Designing a nanobody against a Paenibacillus LytTR-type domain

The site on this HTH LytTR-type domain-containing protein from Paenibacillus poses a mixed chemical problem. Acidic side chains line its strands, beside exposed backbone and a helix bearing hydrophobic residues. A binder must make up for the water it strips from the polar groups while also fitting the greasy ones. All structures and outcomes here are computed, and none is measured.

Target: MDLELQMSKQTLKQLESLLGMIRIKKDWTLVNIANVAEVDEANKTLSFSNGEELKVDPEYWDAFITKFRSRQ

Starting nanobody: QVQLVESGGGLVQAGGSLRLSCAASGSTFSINSMGWYRQAPGKQREVVATSDSGGNTYYADSVKGRFTISRDNDKNTVDLQMNNLKPEDTADYYCRAKKREGRYVSNVYWGQGTQVTVSS

Folding the sequences together gives this model.
């Protein structure tokens, strides 16, 4: 490649949004929406196909569930 | 509805072993996940181990290598073999069963819990 691709922190955040990644916790835990196997809306919890479960911090829930529903 | 009955809790010395068992009855046809959770006094309930109907298992990091979950889909039971127990494993242990529709959880059921106390 003749050009070196330079990635800033802001550019990585833009690629995160484009690739379907979303913040679910204050500590910048990101998940790829495509990897979420199920959601529990009552408990604000998501699960992956391996059975791992993550709680979504309340302040990120609405953005997460909106994006999850839009990709169904 | 679904009823869950846990058994096998008790008092054990550190380094010891216990086997917890949970049996589901009632409308068990579409249970997709069964597992064990625990809650120590003053703390939030946390996952210990889960098993789905396809045989996929998950373990919390704090119990990997010491605990083994096993599930019998025909009997709708889930057991937790707990080895090399530590005082920090002391908690009420709860069996949980989940049903889902599509990719959304439709029902969650909990047992009454069984106490595990690990003395030093």
């Amino acid at each position: 490649m003749d050009l070196e691709l330079q990635m800033s922190k802001q550019t990585l955040k833009q690629l995160e949004s484009l690739l379907g990644m979303i913040r679910i916790k204050k500590d910048w835990t990101l998940v790829n929406i495509a990897n979420v196997a199920e959601v529990d809306e009552a408990n604000k919890t998501l699960s992956f196909s391996n059975g791992e479960e993550l709680k979504v911090d309340p302040e990120y829930w609405d953005a997460f569930i909106t994006k999850f529903r839009s990709r169904q | 509805q679904v009823q869950l009955v846990e058994s096998g809790g008790g008092l054990v010395q550190a380094g010891g072993s216990l086997r917890l068992s949970c049996a589901a009855s009632g409308s068990t046809f579409s249970i997709n996940s069964m597992g064990w959770y625990r809650q120590a006094p003053g703390k939030q309930r946390e996952v210990v181990a889960t098993s789905d109907s396809g045989g996929n298992t998950y373990y919390a990091d704090s119990v990997k290598g010491r605990f083994t979950i096993s599930r019998d889909n025909d009997k709708n039971t889930v057991d937790l073999q707990m080895n090399n127990l530590k005082p920090e494993d002391t908690a009420d242990y709860y069996c949980r069963a989940k049903k889902r529709e599509g990719r959304y959880v439709s029902n969650v059921y909990w047992g009454q819990g069984t106490q595990v106390t690990v003395s030093s």

Numbering runs sequentially along each chain rather than following an antibody scheme. Every mutation is in the binder, and each variant is compared with its parent, the best design so far.

Q: Framework-adjacent Y58, in CDR2, lies against target G51 and E52. V105, in CDR3, rests on target E38, V39 and D40 and pairs backbones with V39. Is Y58N+V105A tolerated?

A: No, predicted affinity falls sharply, and no reliable binding arrangement emerges. Both side chains shrink, which probably costs packing.

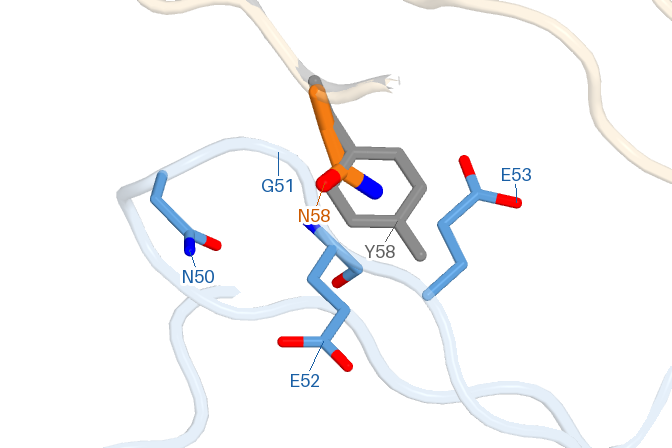
Y58N overlaid on the parent's pose near target G51 and E52, with the old side chain gray, the new one orange and target residues blue. These views use one predicted model apiece and draw its polar contacts as dashes; the text follows the consensus of the predictions, so the two can differ.

Q: Y58 covers target G51 and E52, while R100 in CDR3 lies along target E38 and forms a salt bridge with it. Would Y58I+R100Y hold the target more firmly?

A: No, far less firmly in the prediction, with no clear placement. Tyrosine cannot replace arginine's charge, though the lost ring at 58 may also matter.

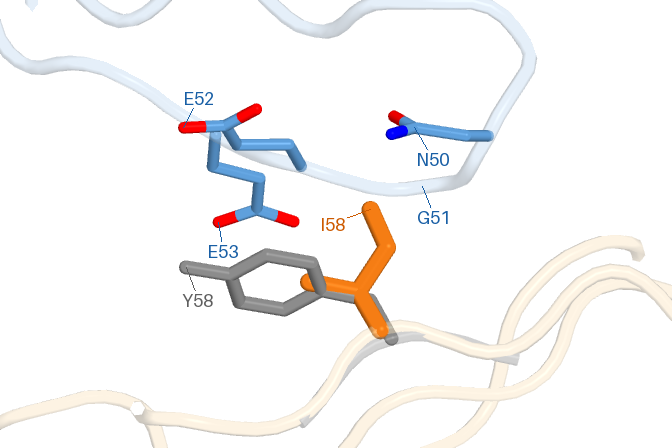
Y58I overlaid on the parent's pose near target G51 and E52.

Q: In CDR3, R103 hydrogen-bonds to the backbone of target V36, pairs backbones with V39 and touches F68. V108 grazes target D40. How does R103P+V108I alter recognition?

A: Predicted recognition worsens greatly, leaving the pose uncertain. Proline lacks an amide hydrogen and may disrupt the backbone pairing.

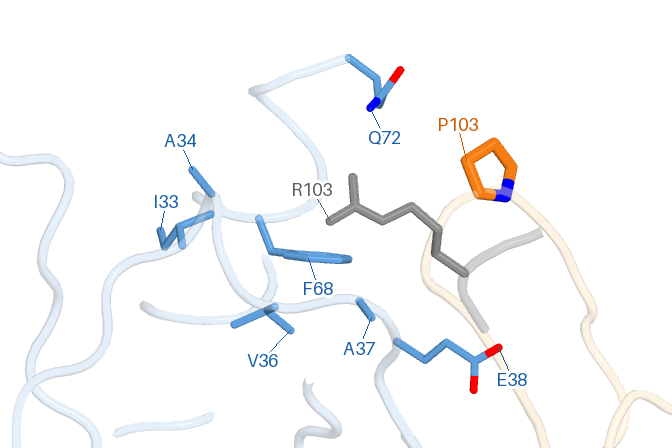
R103P near target V36, A37 and F68.

Q: K98 in CDR3 forms salt bridges with target E38 and E53, and R103 contacts target V36, V39 and F68. Does K98Y+R103Y compromise binding?

A: No, it is a predicted improvement and becomes the parent. Y98 has no stable contact, but Y103 keeps the backbone pairing and nestles against target A37, F68 and Q72. The binder shifts, its Y37 letting go of target E53 and its Y58 leaving target G51 and E52. Framework Q44 now hydrogen-bonds to target E52, and framework V47 pairs backbones with target N50. A ring plausibly suits the patch around F68, but either mutation could drive the gain.

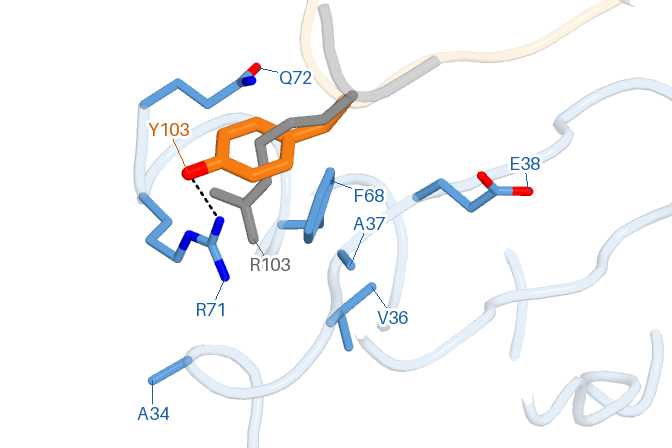
R103Y near target A37, F68 and Q72.

Q: R100 pairs its charge with target E38, and Y103 sits against target A37, F68 and Q72. Does R100I+Y103E improve binding, or is it a liability?

A: It is a severe predicted liability, with no dependable pose. Removing a positive charge and adding a negative one probably suits this acidic surface poorly.

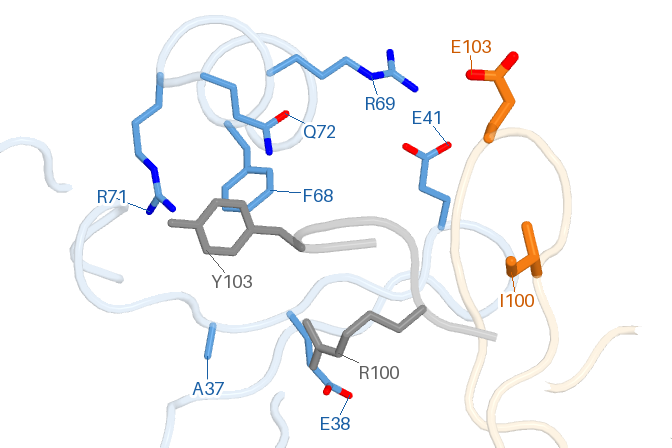
R100I+Y103E overlaid on the parent's pose near target E38 and F68.

Q: In CDR3, R96 now forms a salt bridge with target E38, and Y104 lies across target V39, E41 and F68. Does R96H+Y104M undermine what the parent does well?

A: Yes, predicted binding suffers badly and the placement is unresolved. Histidine is shorter than arginine and mostly uncharged, and methionine lacks a flat ring, so either could be responsible.

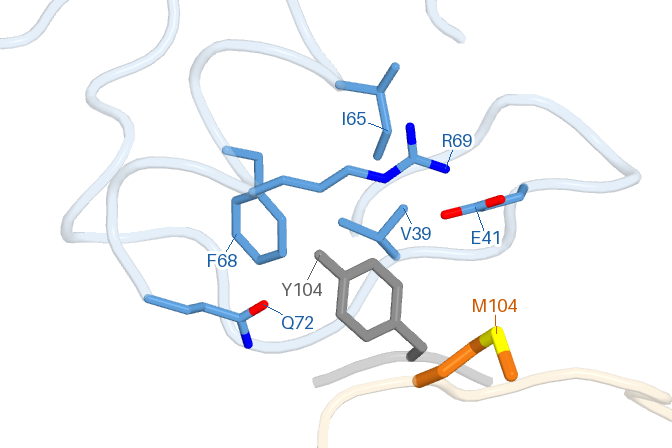
Y104M overlaid on the parent's pose near target V39, E41 and F68.

Q: R100 is paired with target E38, and Y104 covers target V39, E41 and F68. Is R100M+Y104L tolerated?

A: No, much of the predicted affinity is lost, along with any trustworthy pose. Greasy bulk apparently cannot stand in for the charge and ring together.

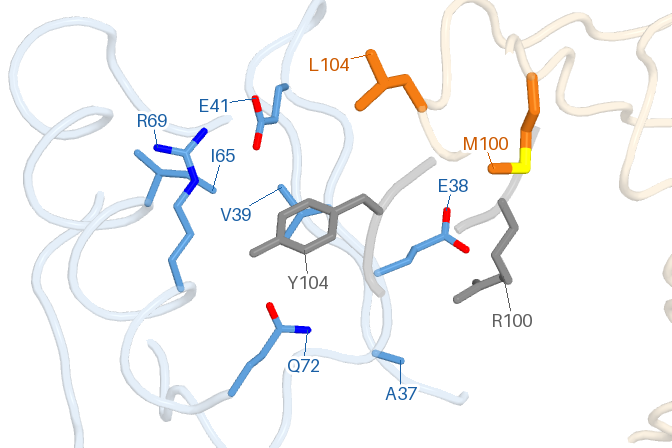
R100M+Y104L overlaid on the parent's pose near target E38, V39 and E41.

Q: Y58 now only brushes target S49, while Y103 meets target A37, F68 and Q72. Would Y58L+Y103I give a firmer hold?

A: No, the predicted hold is weaker. L58 makes no lasting contact, and I103 keeps the backbone pairing while touching target V36, A37, E38 and F68. Binder R100 gains packing on target E38, but binder Q44 loses its hydrogen bond to target E52. Isoleucine no longer reaches target Q72, which may contribute.

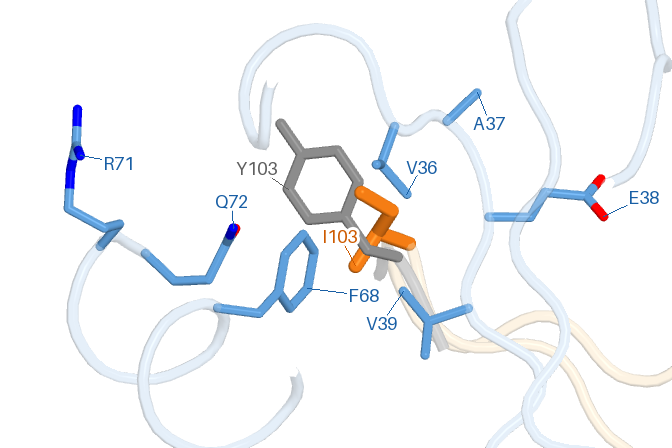
Y103I near target V36, A37, E38 and F68.

Q: Y103 leans on target A37, F68 and Q72, and V105 on target E38 and D40. Both pair backbones with target V39. How does Y103F+V105A alter recognition?

A: Recognition is predicted to be far worse, with no settled pose. V105A has now appeared in separate poor variants, suggesting that valine's bulk matters, although tyrosine's hydroxyl could count too.

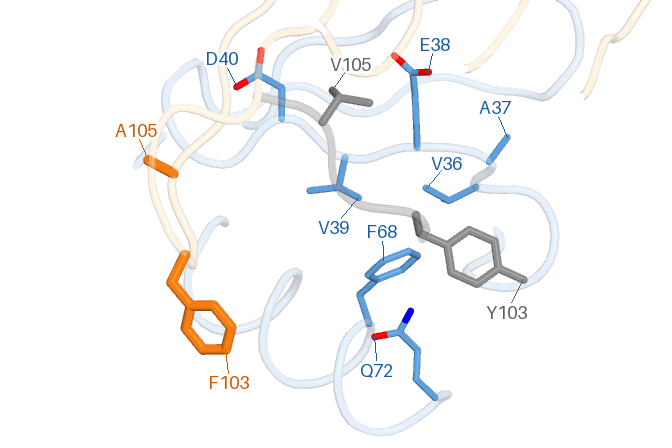
Y103F+V105A overlaid on the parent's pose near target E38, D40 and F68.

Q: Y104 spans target V39, E41 and F68, while V108 just reaches target D40. Does Y104V+V108N compromise binding?

A: Yes, heavily in the prediction, and the complex is ill-defined. Valine probably covers too little of the surface beneath the ring.

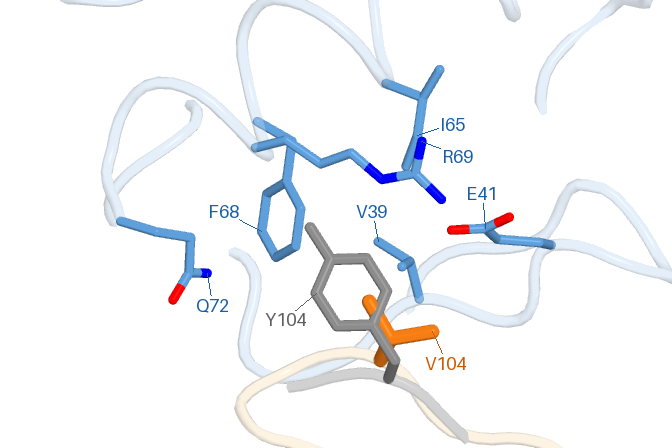
Y104V near target V39, E41 and F68.

Q: Y58 brushes target S49, and V108 grazes target D40. Does Y58Q+V108K improve binding, or is it a liability?

A: It improves predicted binding and becomes the parent. Q58 has no persistent contact, whereas K108 lies against target D40 and forms salt bridges with D40 and E53. Binder R100 gains packing on target E38, and binder Q44 loses its hydrogen bond to target E52. Lysine's reach and charge are the likeliest explanation, though it is not tested alone.

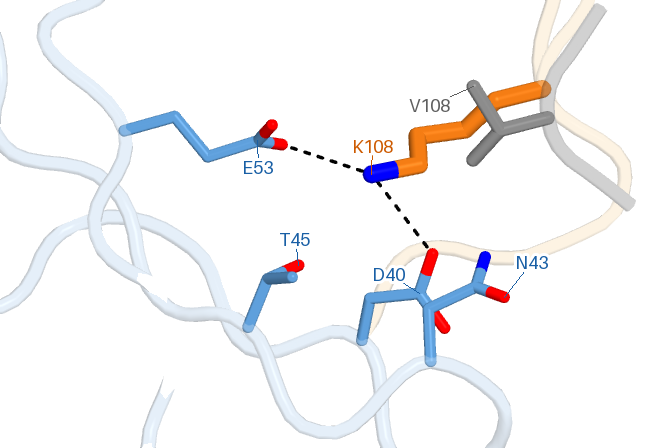
V108K near target D40 and E53.

Q: Y103 contacts target A37, F68 and Q72, and V105 rests on target E38 and D40. Does Y103I+V105I undermine the parent's strengths?

A: Yes, predicted binding is far worse. I103 again trades target Q72 for V36 and E38, I105 keeps valine's contacts, and both still pair backbones with target V39. These contacts do not explain so large a drop.

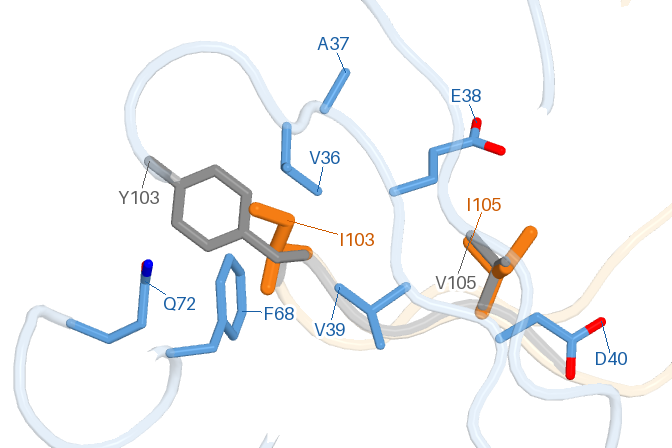
Y103I+V105I near target E38, V39, D40 and F68.

Q: Y104 covers target V39, E41 and F68, next to V105 on target E38 and D40. Is Y104H+V105Y tolerated?

A: No, predicted affinity drops steeply and no convincing pose remains. Histidine offers a smaller, more polar ring, and tyrosine at 105 may crowd the target strand.

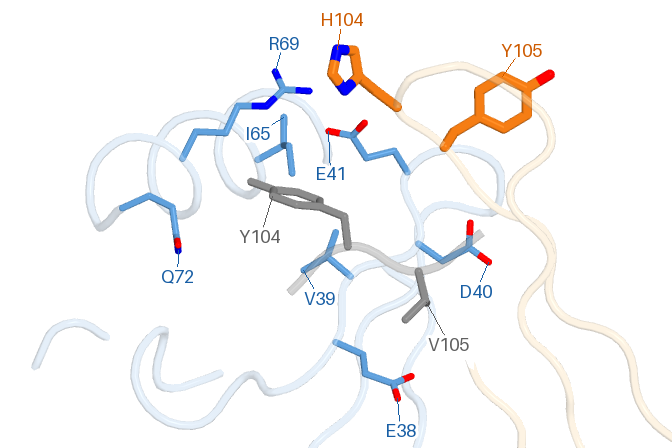
Y104H+V105Y overlaid on the parent's pose near target E38, V39, D40 and E41.

Q: Y103 and Y104 share target F68, the former also touching A37 and Q72 and the latter V39 and E41. Would Y103W+Y104V grip more firmly?

A: No, much less firmly by prediction, with the placement in doubt. A larger ring at 103 seemingly cannot offset a small residue at 104, and may itself fit poorly.

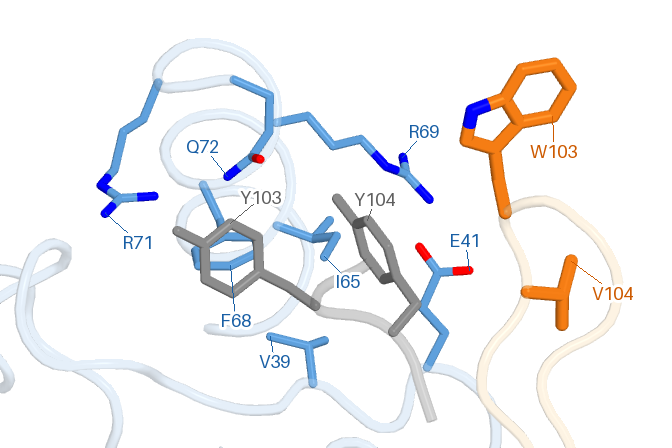
Y103W+Y104V overlaid on the parent's pose near target V39, F68 and Q72.

Q: Y103 sits by target A37, F68 and Q72, and K108 bridges target D40 and E53. How does Y103D+K108I alter recognition?

A: Predicted recognition deteriorates sharply, without a credible pose. An acid beside a hydrophobic patch and the loss of lysine's charge are both plausible causes.

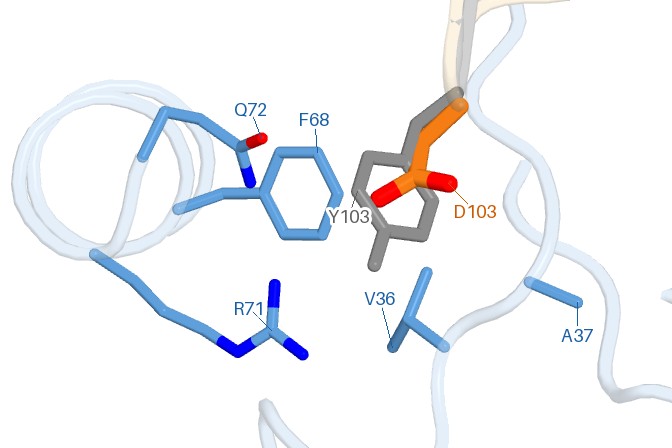
Y103D overlaid on the parent's pose near target A37, F68 and Q72.

Q: Y103 and Y104 together cover target A37, V39, E41, F68 and Q72. Does Y103S+Y104L compromise binding?

A: Yes, the predicted loss is large and the pose unreliable. Without either ring, target F68 probably loses much of its cover.

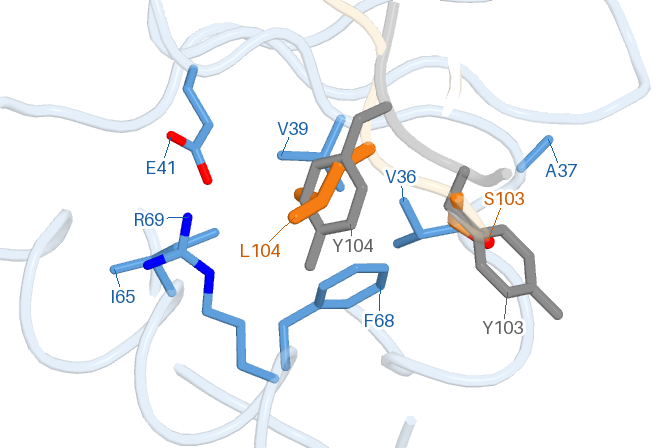
Y103S+Y104L near target A37, V39 and F68.

Q: R100 now hydrogen-bonds to the backbone of target A37 as well as pairing with E38. Y104 lies on target V39, E41 and F68. Is R100E+Y104I an improvement or a liability?

A: It is a major predicted liability, with no well-defined complex. Glutamate would likely repel target E38, and isoleucine gives up the ring's broad face.

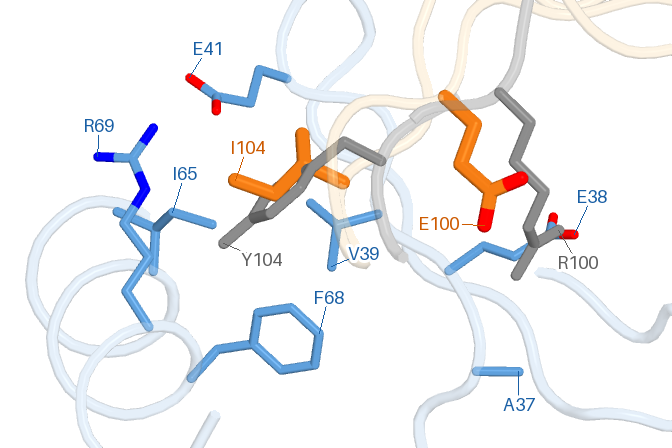
R100E+Y104I near target E38, V39 and E41.

Q: R100 engages target A37 and E38, and Y103 meets target A37, F68 and Q72. Does R100L+Y103V undermine what the parent does well?

A: Yes, predicted binding is far poorer and the placement unclear. Leucine cannot make arginine's polar bonds, and valine probably falls short of target Q72.

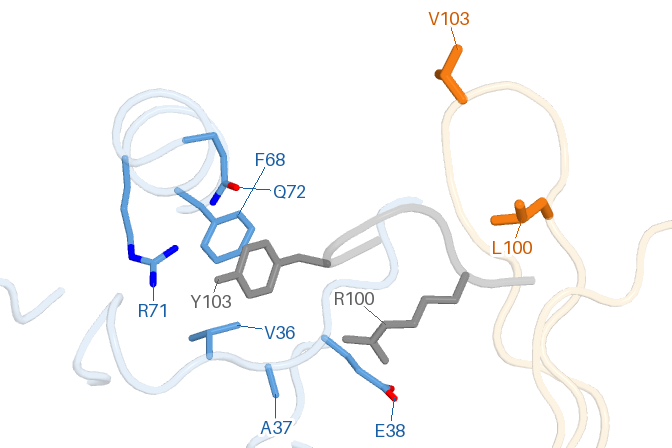
R100L+Y103V overlaid on the parent's pose near target E38, F68 and Q72.

Q: R96 forms a salt bridge with target E38, and Y104 rests on target V39, E41 and F68. Is R96L+Y104G tolerated?

A: No, predicted affinity falls a long way, with no reliable pose. The variant removes a charge and an entire side chain, and glycine may also loosen the loop.

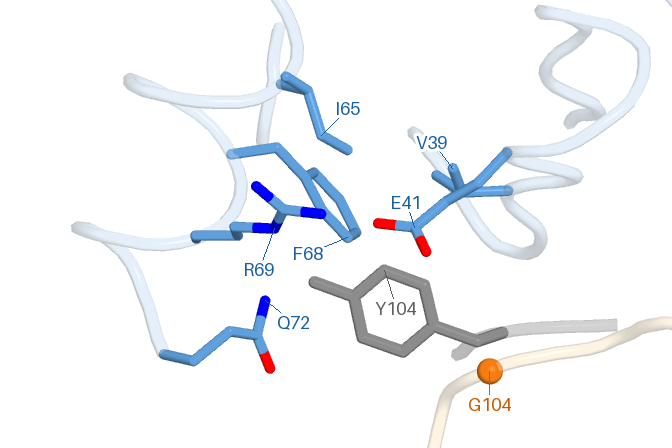
Y104G overlaid on the parent's pose near target V39, E41 and F68.

The best design carries Y58Q+K98Y+R103Y+V108K. It is predicted to bind far better than the start, with moderate confidence in its interface.

Final nanobody: QVQLVESGGGLVQAGGSLRLSCAASGSTFSINSMGWYRQAPGKQREVVATSDSGGNTQYADSVKGRFTISRDNDKNTVDLQMNNLKPEDTADYYCRAYKREGYYVSNKYWGQGTQVTVSS

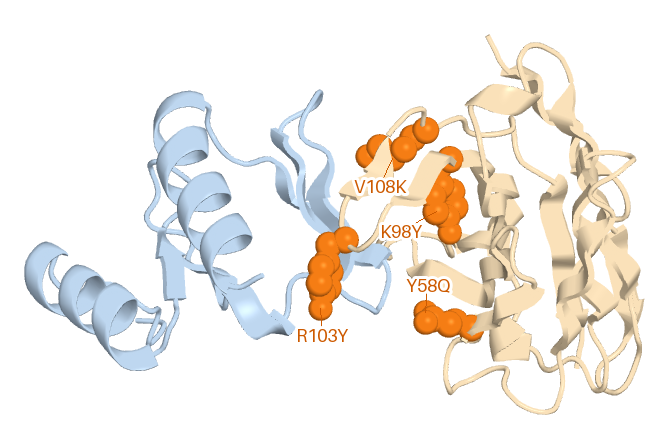
The final complex, with the target pale blue, the binder pale orange and side chains that differ from the start as orange spheres.

The predictions favor a CDR3 that pairs its backbone with target V39 through binder positions 103 and 105, with tyrosines at 103 and 104 against target F68 and valine at 105. They also favor long, positive side chains facing the acids: R96 and R100 for target E38, and K108 for target D40 and E53. Framework Q44 and V47 add contacts with target E52 and N50, while positions 58 and 98 need no steady contact in this pose.

The predictions disfavor acids or proline at 103, replacing Y104, resizing V105, and removing the positive charge at 96, 100 or 108. Because mutations always come in pairs, these preferences are inferences rather than isolated effects.